How does a binder grip a surface where oily side chains, charged groups and exposed backbone lie side by side? That is the problem at this site on the PTS sugar transporter subunit IIA from Lactobacillaceae, where helices and loops mix groups that readily shed water with groups that need a polar partner to replace it. The binder is a nanobody. All structures and binding outcomes here are computed predictions, not measurements.

Target sequence: MTTKQHQVKKDKFQERLLTFFDSDNFVRSTNLNDINQIFDTVSYNFERQGVVQSDFKKRLYQREKMSSTAFGRIAIPYSLDISAQKSKGFIIINPHGIKWSDNNEVYLVIALAIDPNNKQLFREVFDELSDVVTDINNVTELIKCKNYSEFIVKLVELL

Starting nanobody: EVQLVESGGGLVQTGDSLRLSCAASGSTVRIKEMAWFRQAPGKQRELVARVVGDSYIEYADFAKVRFTISRDTAKQTVYLQMSSLRPEDTAVYYCAVPLYLEFYWGQGTQVTVSS

The predicted pose of the binder on its target:
């Protein structure tokens, strides 16, 4: 891939990220210490924003029970029974760790609500996120970000 | 539009080893995770092991010592090497692939471990 082609890829990624994420849905906190607190936080905010209905926490758990959405130091929770009014992401960082299961602690959570009428955007963002975050060195760099703007810039740099 | 085909099940004795295989076909280029589940009669389906990307592997507690998952990405095939088999390992073993908003399943392969 040439330098020009790579920059075009990064520019498209940034455009998609800014459609899916915003600074209202970014939290860096040492007080969110387990999966239940994460799901409470995500569900409360998405429900208040009109993104999802009141059973979103239950749907996140339903997907998580099939197999964990965590791998390494990151989790990407979502639901298979999609009914969101808008596609939105929610980013949570706790540099002290979040107990996700008996055997797994994560430091970065990217929770997703998916609008069934915009599945293509979800697939494109998910592919690009996966290309970045399946490398543990990249996740380690993302955990260091102090705010939303730093996080988005770092994601694009790591693509 | 992913199809999964398991093979390698059978009847074995306590202490035997068995290797399961699952080949994925169809729209496979973006598969990042492959997994094994099992379902014993009268029980709920449960995770055995999963592999994500090149190197992240997770095992259920019962599988950590006796089972090994591996993946051949070029063949889009996942394997489960089972050692020191016990009667309680008797189950239908299913291959699974979560891909975007879908969770694809194979038809299953029976493993029966006799005393």
């Amino acid at each position: 891939m040439t330098t020009k082609q790579h920059q075009v890829k990064k520019d498209k990624f940034q455009e998609r990220l800014l459609t899916f994420f915003d600074s209202d849905n970014f939290v860096r906190s040492t007080n969110l210490n387990d999966i239940n607190q994460i799901f409470d936080t995500v569900s409360y905010n998405f429900e208040r924003q009109g993104v999802v209905q009141s059973d979103f926490k239950k749907r996140l758990y339903q997907r998580e029970k099939m197999s964990s959405t965590a791998f390494g130091r990151i989790a990407i929770p979502y639901s298979l029974d999609i009914s969101a009014q808008k596609s939105k992401g929610f980013i949570i960082i706790n540099p002290h760790g979040i107990k996700w299961s008996d055997n797994n602690e994560v430091y970065l959570v990217i929770a997703l609500a998916i609008d069934p009428n915009n599945k293509q955007l979800f697939r494109e963002v998910f592919d690009e996120l996966s290309d970045v975050v399946t490398d543990i060195n990249n996740v380690t760099e993302l955990i260091k970000c102090k705010n939303y703007s730093e996080f988005i810039v770092k994601l694009v740099e790591l693509l | 539009e992913v199809q999964l085909v398991e093979s390698g099940g059978g009847l074995v004795q306590t202490g035997d080893s068995l290797r399961l295989s699952c080949a994925a076909s169809g729209s496979t280029v973006r598969i990042k995770e492959m997994a094994w589940f099992r379902q014993a009669p009268g029980k709920q389906r449960e995770l055995v092991a999963r592999v994500v990307g090149d190197s992240y592997i997770e095992y259920a507690d019962f599988a950590k010592v006796r089972f090994t998952i591996s993946r051949d990405t070029a063949k889009q095939t996942v394997y489960l090497q089972m050692s020191s088999l016990r009667p309680e390992d008797t189950a239908v073993y299913y291959c699974a692939v979560p891909l975007y908003l879908e969770f694809y399943w194979g038809q299953g392969t029976q493993v029966t471990v006799s005393s």

Numbering runs sequentially along each chain, without an antibody scheme. Each design makes one change to the baseline, the best nanobody so far.

Can you tell me what Y to S at position 56 does to affinity? It lowers predicted affinity, so tyrosine stays. In the nanobody's CDR2 loop, Y56 rests against target F71 and G72. Serine hydrogen bonds to the G72 backbone, and the backbone of binder Y59 gains a bond to target N103, but these apparently cannot replace the ring's broad surface.

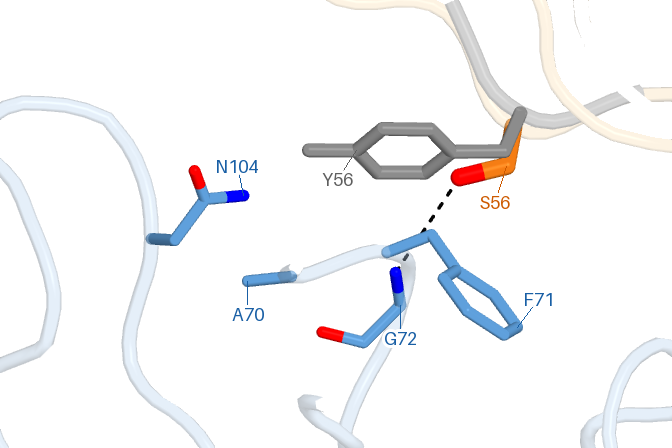
Y to S at position 56 near target A70, F71, G72 and N104, with the old side chain gray, the new one orange and target residues blue. Only one of the repeated predictions is pictured each time, with dashes for its possible hydrogen bonds; the discussion ignores those that don't recur across predictions.

Real talk, is L to M at position 101 bad news for binding? No, predicted binding rises, and this design becomes the baseline. Like leucine, methionine in this CDR3 position lies against target I82, I114, K119 and F122. Its contact with target Y78 goes, as do binder Y100's backbone bond to Y78 and binder R50's packing against target S68. A flexible, unbranched chain may fit more comfortably, but the contacts alone do not explain the gain.

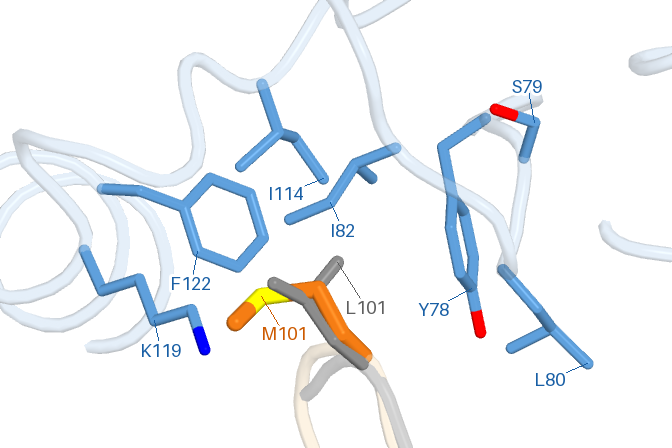
L to M at position 101, with target Y78, I82, I114, K119 and F122.

Might the design with Y to M at position 56 be expected to bind more poorly? Yes, much poorer binding is expected, and the baseline stands. Here Y56 covers target F71 and G72 and hydrogen bonds to N104. Methionine keeps F71 but leaves the others for T134. Despite new CDR3 contacts elsewhere, a flexible hydrophobic chain seems a poor substitute for a flat ring.

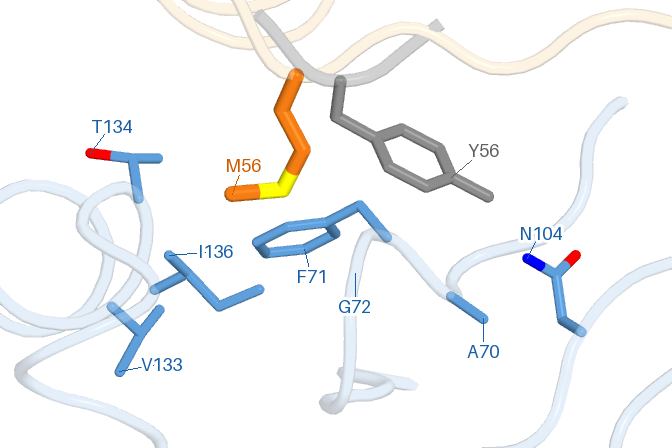
Y to M at position 56, with target F71, G72, N104 and T134.

What does R to Q at position 50 do to affinity? It sharply lowers predicted affinity, so arginine stays. R50, in CDR2, hydrogen bonds to the target backbone at S68 and A70. The shorter, neutral glutamine holds only S68, and gains elsewhere, including a bond from binder E33 to target S67, do not compensate. Arginine's reach and spread of donors probably suit this loop's carbonyls.

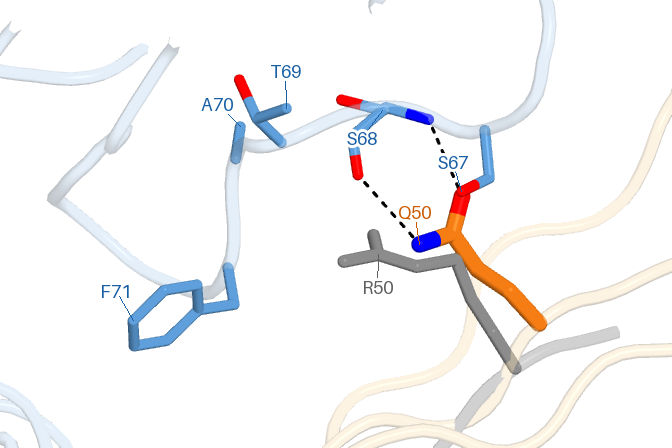
R to Q at position 50, with target S67 through F71.

Is Y to M at position 100 bad news for binding? No, the prediction is neutral, and the baseline keeps tyrosine. Y100, in CDR3, lies along target F122, R123, F126 and D127 and hydrogen bonds to D127. Methionine retains only F122 and R123, while binder R30 loses its bond to the D127 backbone. The retained packing may be what matters most here.

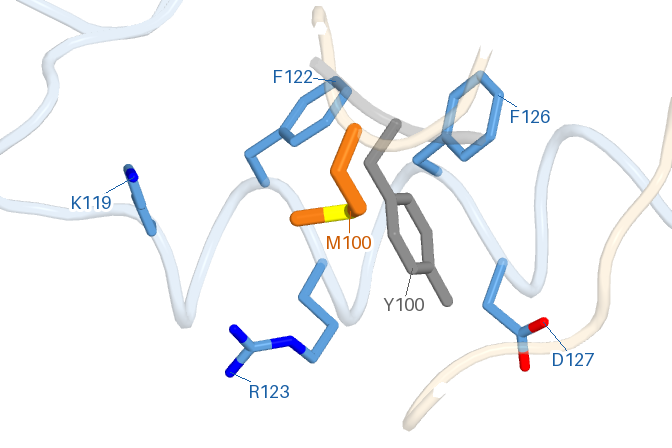
Y to M at position 100, with target F122, R123, F126 and D127.

Might R to Y at position 50 be expected to weaken binding? Yes, far weaker binding is expected, and the change is dropped. Arginine bonds to the backbone of target S68 and A70, whereas the tyrosine design cannot be placed reliably, leaving its contacts unknown. A rigid ring plausibly cannot reproduce arginine's bonding pattern.

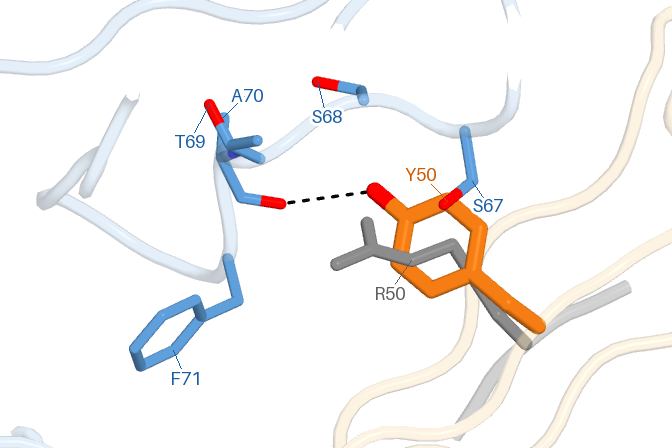
R to Y at position 50, with target S67 through F71.

Can you tell me what K to F at position 32 does to affinity? It raises predicted affinity, and F32 joins M101 in the baseline. In CDR1, lysine touches target S130 and forms a salt bridge with D131. Phenylalanine gives up that bridge, keeps S130 and meets target F71 and F126. Binder Y100 regains its backbone bond to target Y78, while binder R30 loses its salt bridge to target D127. Burying a ring among rings probably pays more than charge pairs that compete with water.

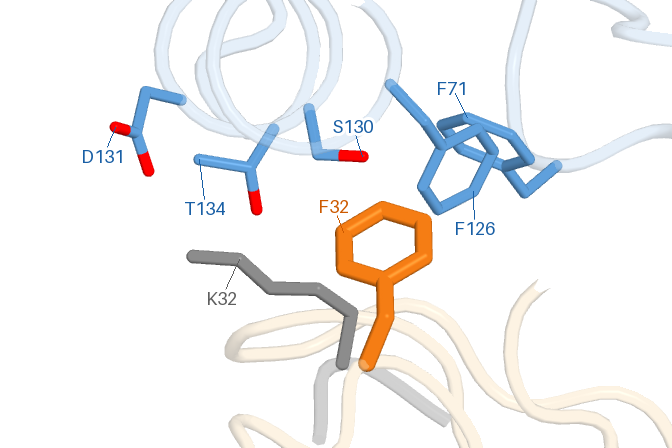
K to F at position 32, with target F71, F126, S130 and D131.

Honestly, is R to K at position 30 bad news? No, predicted binding holds steady, and arginine remains. Either CDR1 side chain forms a salt bridge with target D131. Lysine lacks arginine's hydrogen bond to the target D127 backbone, which suggests that this bond adds little.

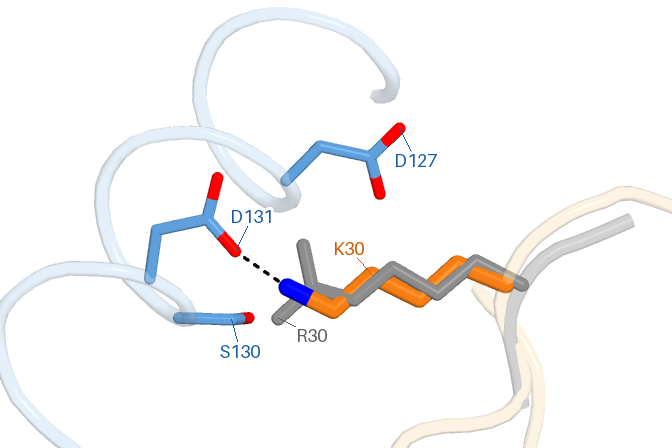
R to K at position 30, with target D127, S130 and D131.

Might the design with S to T at position 55 bind more poorly? No, similar binding is expected, and serine stays. Neither residue makes lasting contact with the target from this CDR2 position, so the added methyl group presumably has nothing to engage.

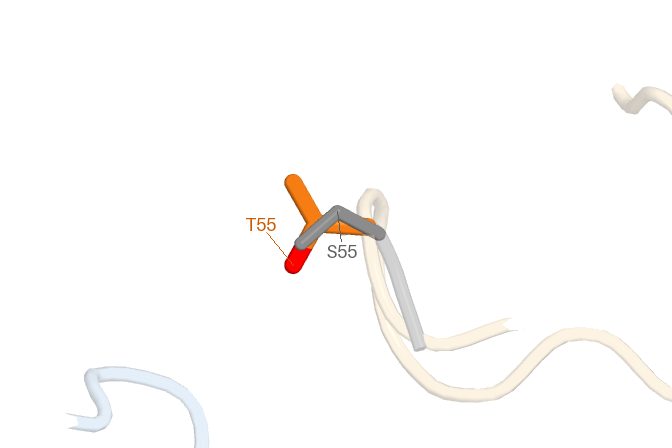
S to T at position 55, with no target residue near enough to draw.

What does P to V at position 98 do to affinity? It raises predicted affinity, and V98 enters the baseline. This CDR3 proline only grazes target R63 and Y78, and valine just brushes Y78. The larger shifts are elsewhere: binder M101 trades target I82 and K119 for I76 and Y78, binder L47 meets target S67, and binder Y100 loses its backbone bond to Y78. Removing proline's backbone constraint may let the loop seat M101 in more hydrophobic surroundings.

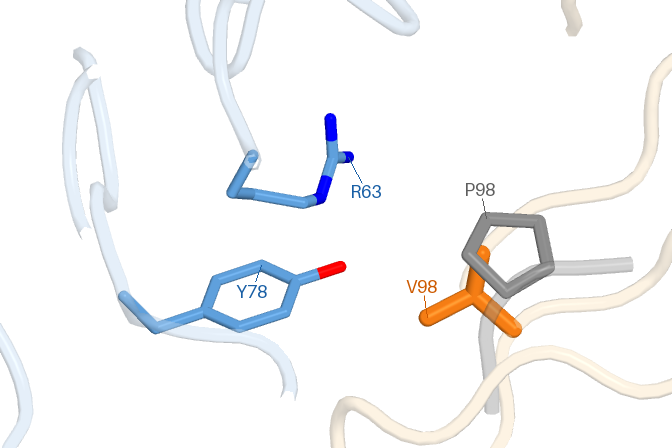
P to V at position 98, with target R63 and Y78.

Real talk, is V to M at position 98 bad news? No, it is predicted to be neutral, so valine is kept. Methionine presses against target Y78, which valine only skims. Binder R30 gains contact with target D127, while binder F103 loses target L80. The tie fits the idea that replacing proline matters more than adding bulk.

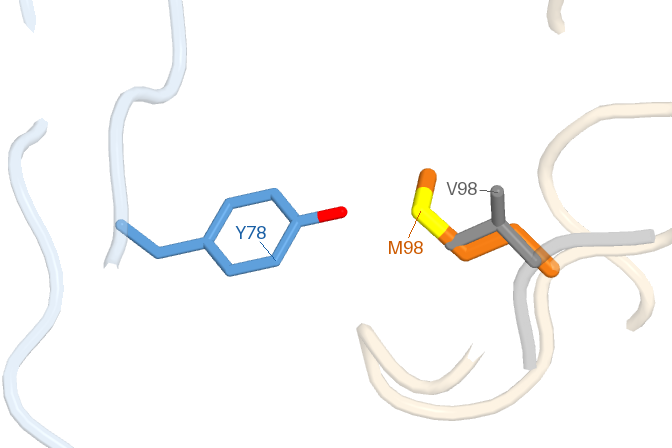
V to M at position 98, with target Y78.

Might Y to F at position 56 be expected to weaken binding? No, modelled binding is similar, and the baseline stands. Phenylalanine still covers target F71 and G72 but has no hydroxyl to bond with N104. Set beside serine and methionine, this points to the ring as the useful part of tyrosine.

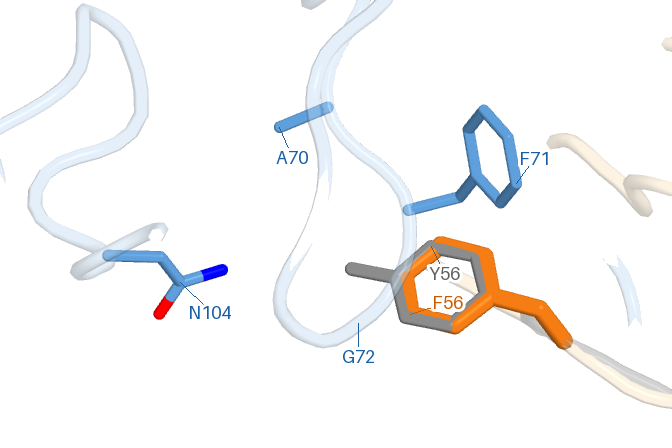
Y to F at position 56, with target A70, F71, G72 and N104.

Can you tell me what F to L at position 103 does to affinity? It leaves predicted affinity about the same, and phenylalanine stays. In CDR3, F103 contacts target R63, M66 and L80. Leucine loses R63, and binder Y56 loses its bond to target N104. A smaller hydrophobic side chain seems sufficient to cover M66 and L80.

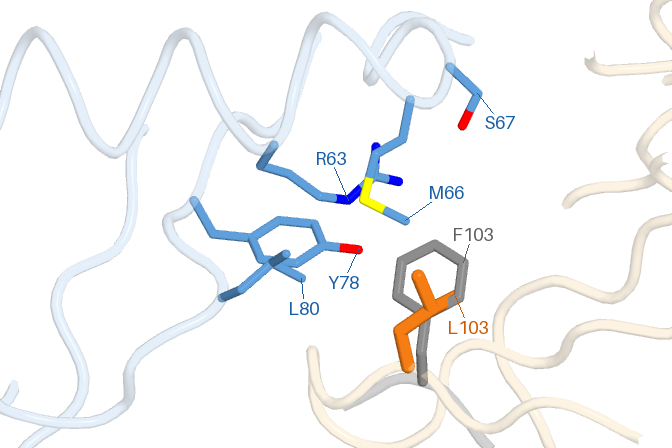
F to L at position 103, with target R63, M66 and L80.

Is Y to R at position 56 bad news for binding? Yes, predicted binding suffers greatly, and the change is discarded. Arginine abandons target F71 and G72 for I136, and an added contact between binder R30 and target D127 does not rescue it. As with serine and methionine, the likely cost is the missing ring.

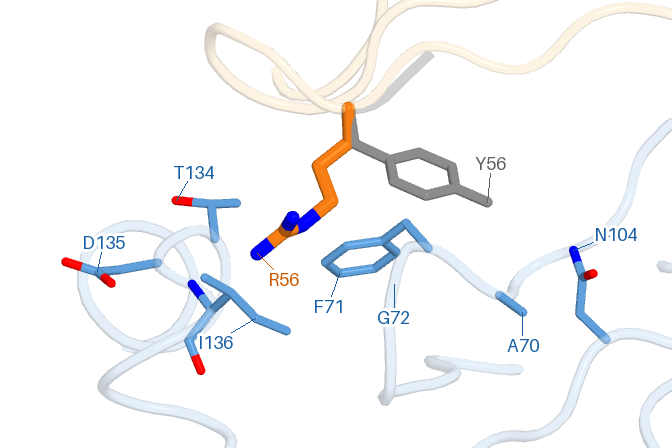
Y to R at position 56, with target F71, G72, N104 and I136.

Might the design with M to Y at position 101 bind more poorly? Yes, poorer binding is expected, so methionine remains. M101 now nestles among target I76, Y78, L112, I114, F122 and F126. Tyrosine exchanges I76, L112 and F126 for I82 and K119. Binder E102 loses its hold on those same I82 and K119 side chains, and binder W105 loses target M66. The rigid, polar-tipped ring may fit this pocket badly and displace its neighbours.

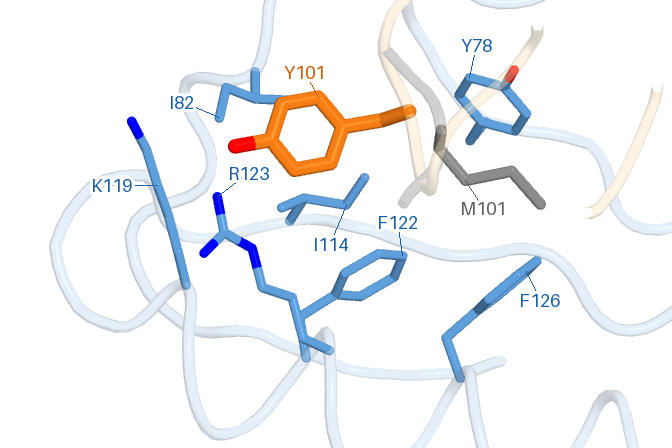
M to Y at position 101, with target Y78, I82, I114, K119, F122 and F126.

What does R to H at position 30 do to affinity? Predicted affinity is essentially unchanged, and arginine is retained. The salt bridge with target D131 gives way to histidine resting against target D127, suggesting that this charge pair is replaceable.

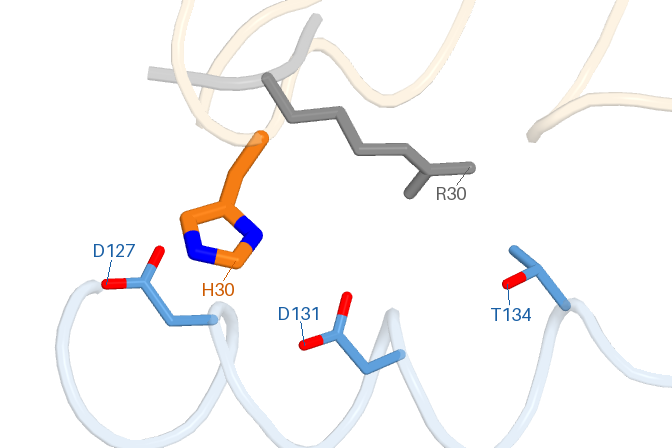
R to H at position 30, with target D127, D131 and T134.

Frankly, is M to L at position 101 bad news? No, the prediction is about even, and methionine stays. Leucine keeps target Y78, F122 and F126, loses I76, L112 and I114, and bonds to Y78 through its own backbone. Methionine's earlier advantage therefore seems to depend on context, since it is no longer evident with F32 and V98 in the binder.

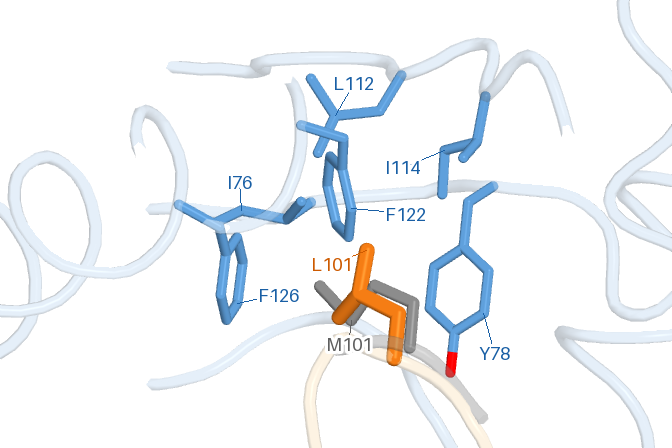
M to L at position 101, with target I76, Y78, L112, I114, F122 and F126.

Might E to K at position 102 be expected to weaken binding? No, similar binding is predicted, and glutamate stays. In CDR3, E102 touches target I82 and forms a salt bridge with K119, while lysine finds no stable partner. That bridge may be worth little once competition from water is counted.

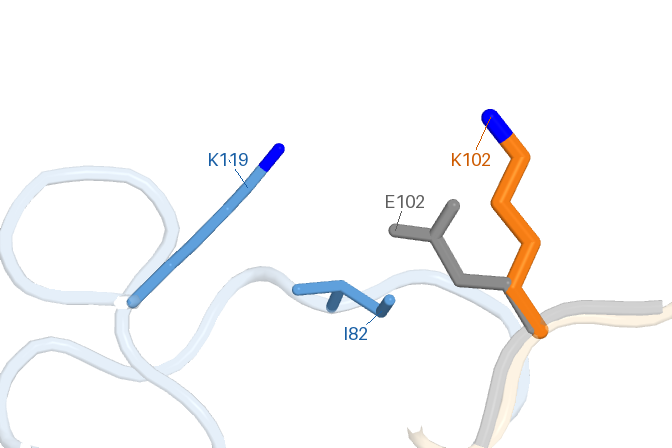
E to K at position 102, with target I82 and K119.

Which design comes out best overall? It combines L to M at position 101, K to F at position 32 and P to V at position 98. It is predicted to bind far better than the start, with a confidently modelled interface.

Final nanobody: EVQLVESGGGLVQTGDSLRLSCAASGSTVRIFEMAWFRQAPGKQRELVARVVGDSYIEYADFAKVRFTISRDTAKQTVYLQMSSLRPEDTAVYYCAVVLYMEFYWGQGTQVTVSS

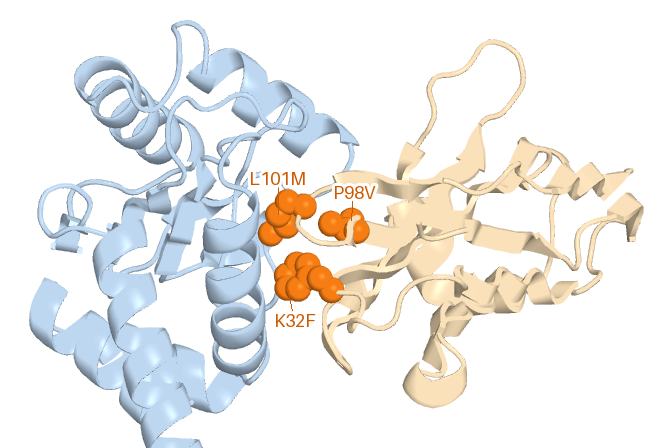
The whole final complex, with the target pale blue, the binder pale orange and side chains that differ from the start as orange spheres.

So what does this target want from a binder? The predictions favor aromatic rings around target F71, with F at binder position 32 and Y or F at 56, and arginine at 50 to bond with the target backbone at S68 and A70. In CDR3, they favor M or L at 101 for the hydrophobic pocket by target Y78 and F122, and V or M over proline at 98. Hydrophobic packing can come from Y or M at 100 and F or L at 103, while positions 30, 55 and 102 tolerate the changes tried, even where a salt bridge is lost. The predictions argue against removing the ring at 56, replacing R50 with Q or Y, and putting tyrosine at 101.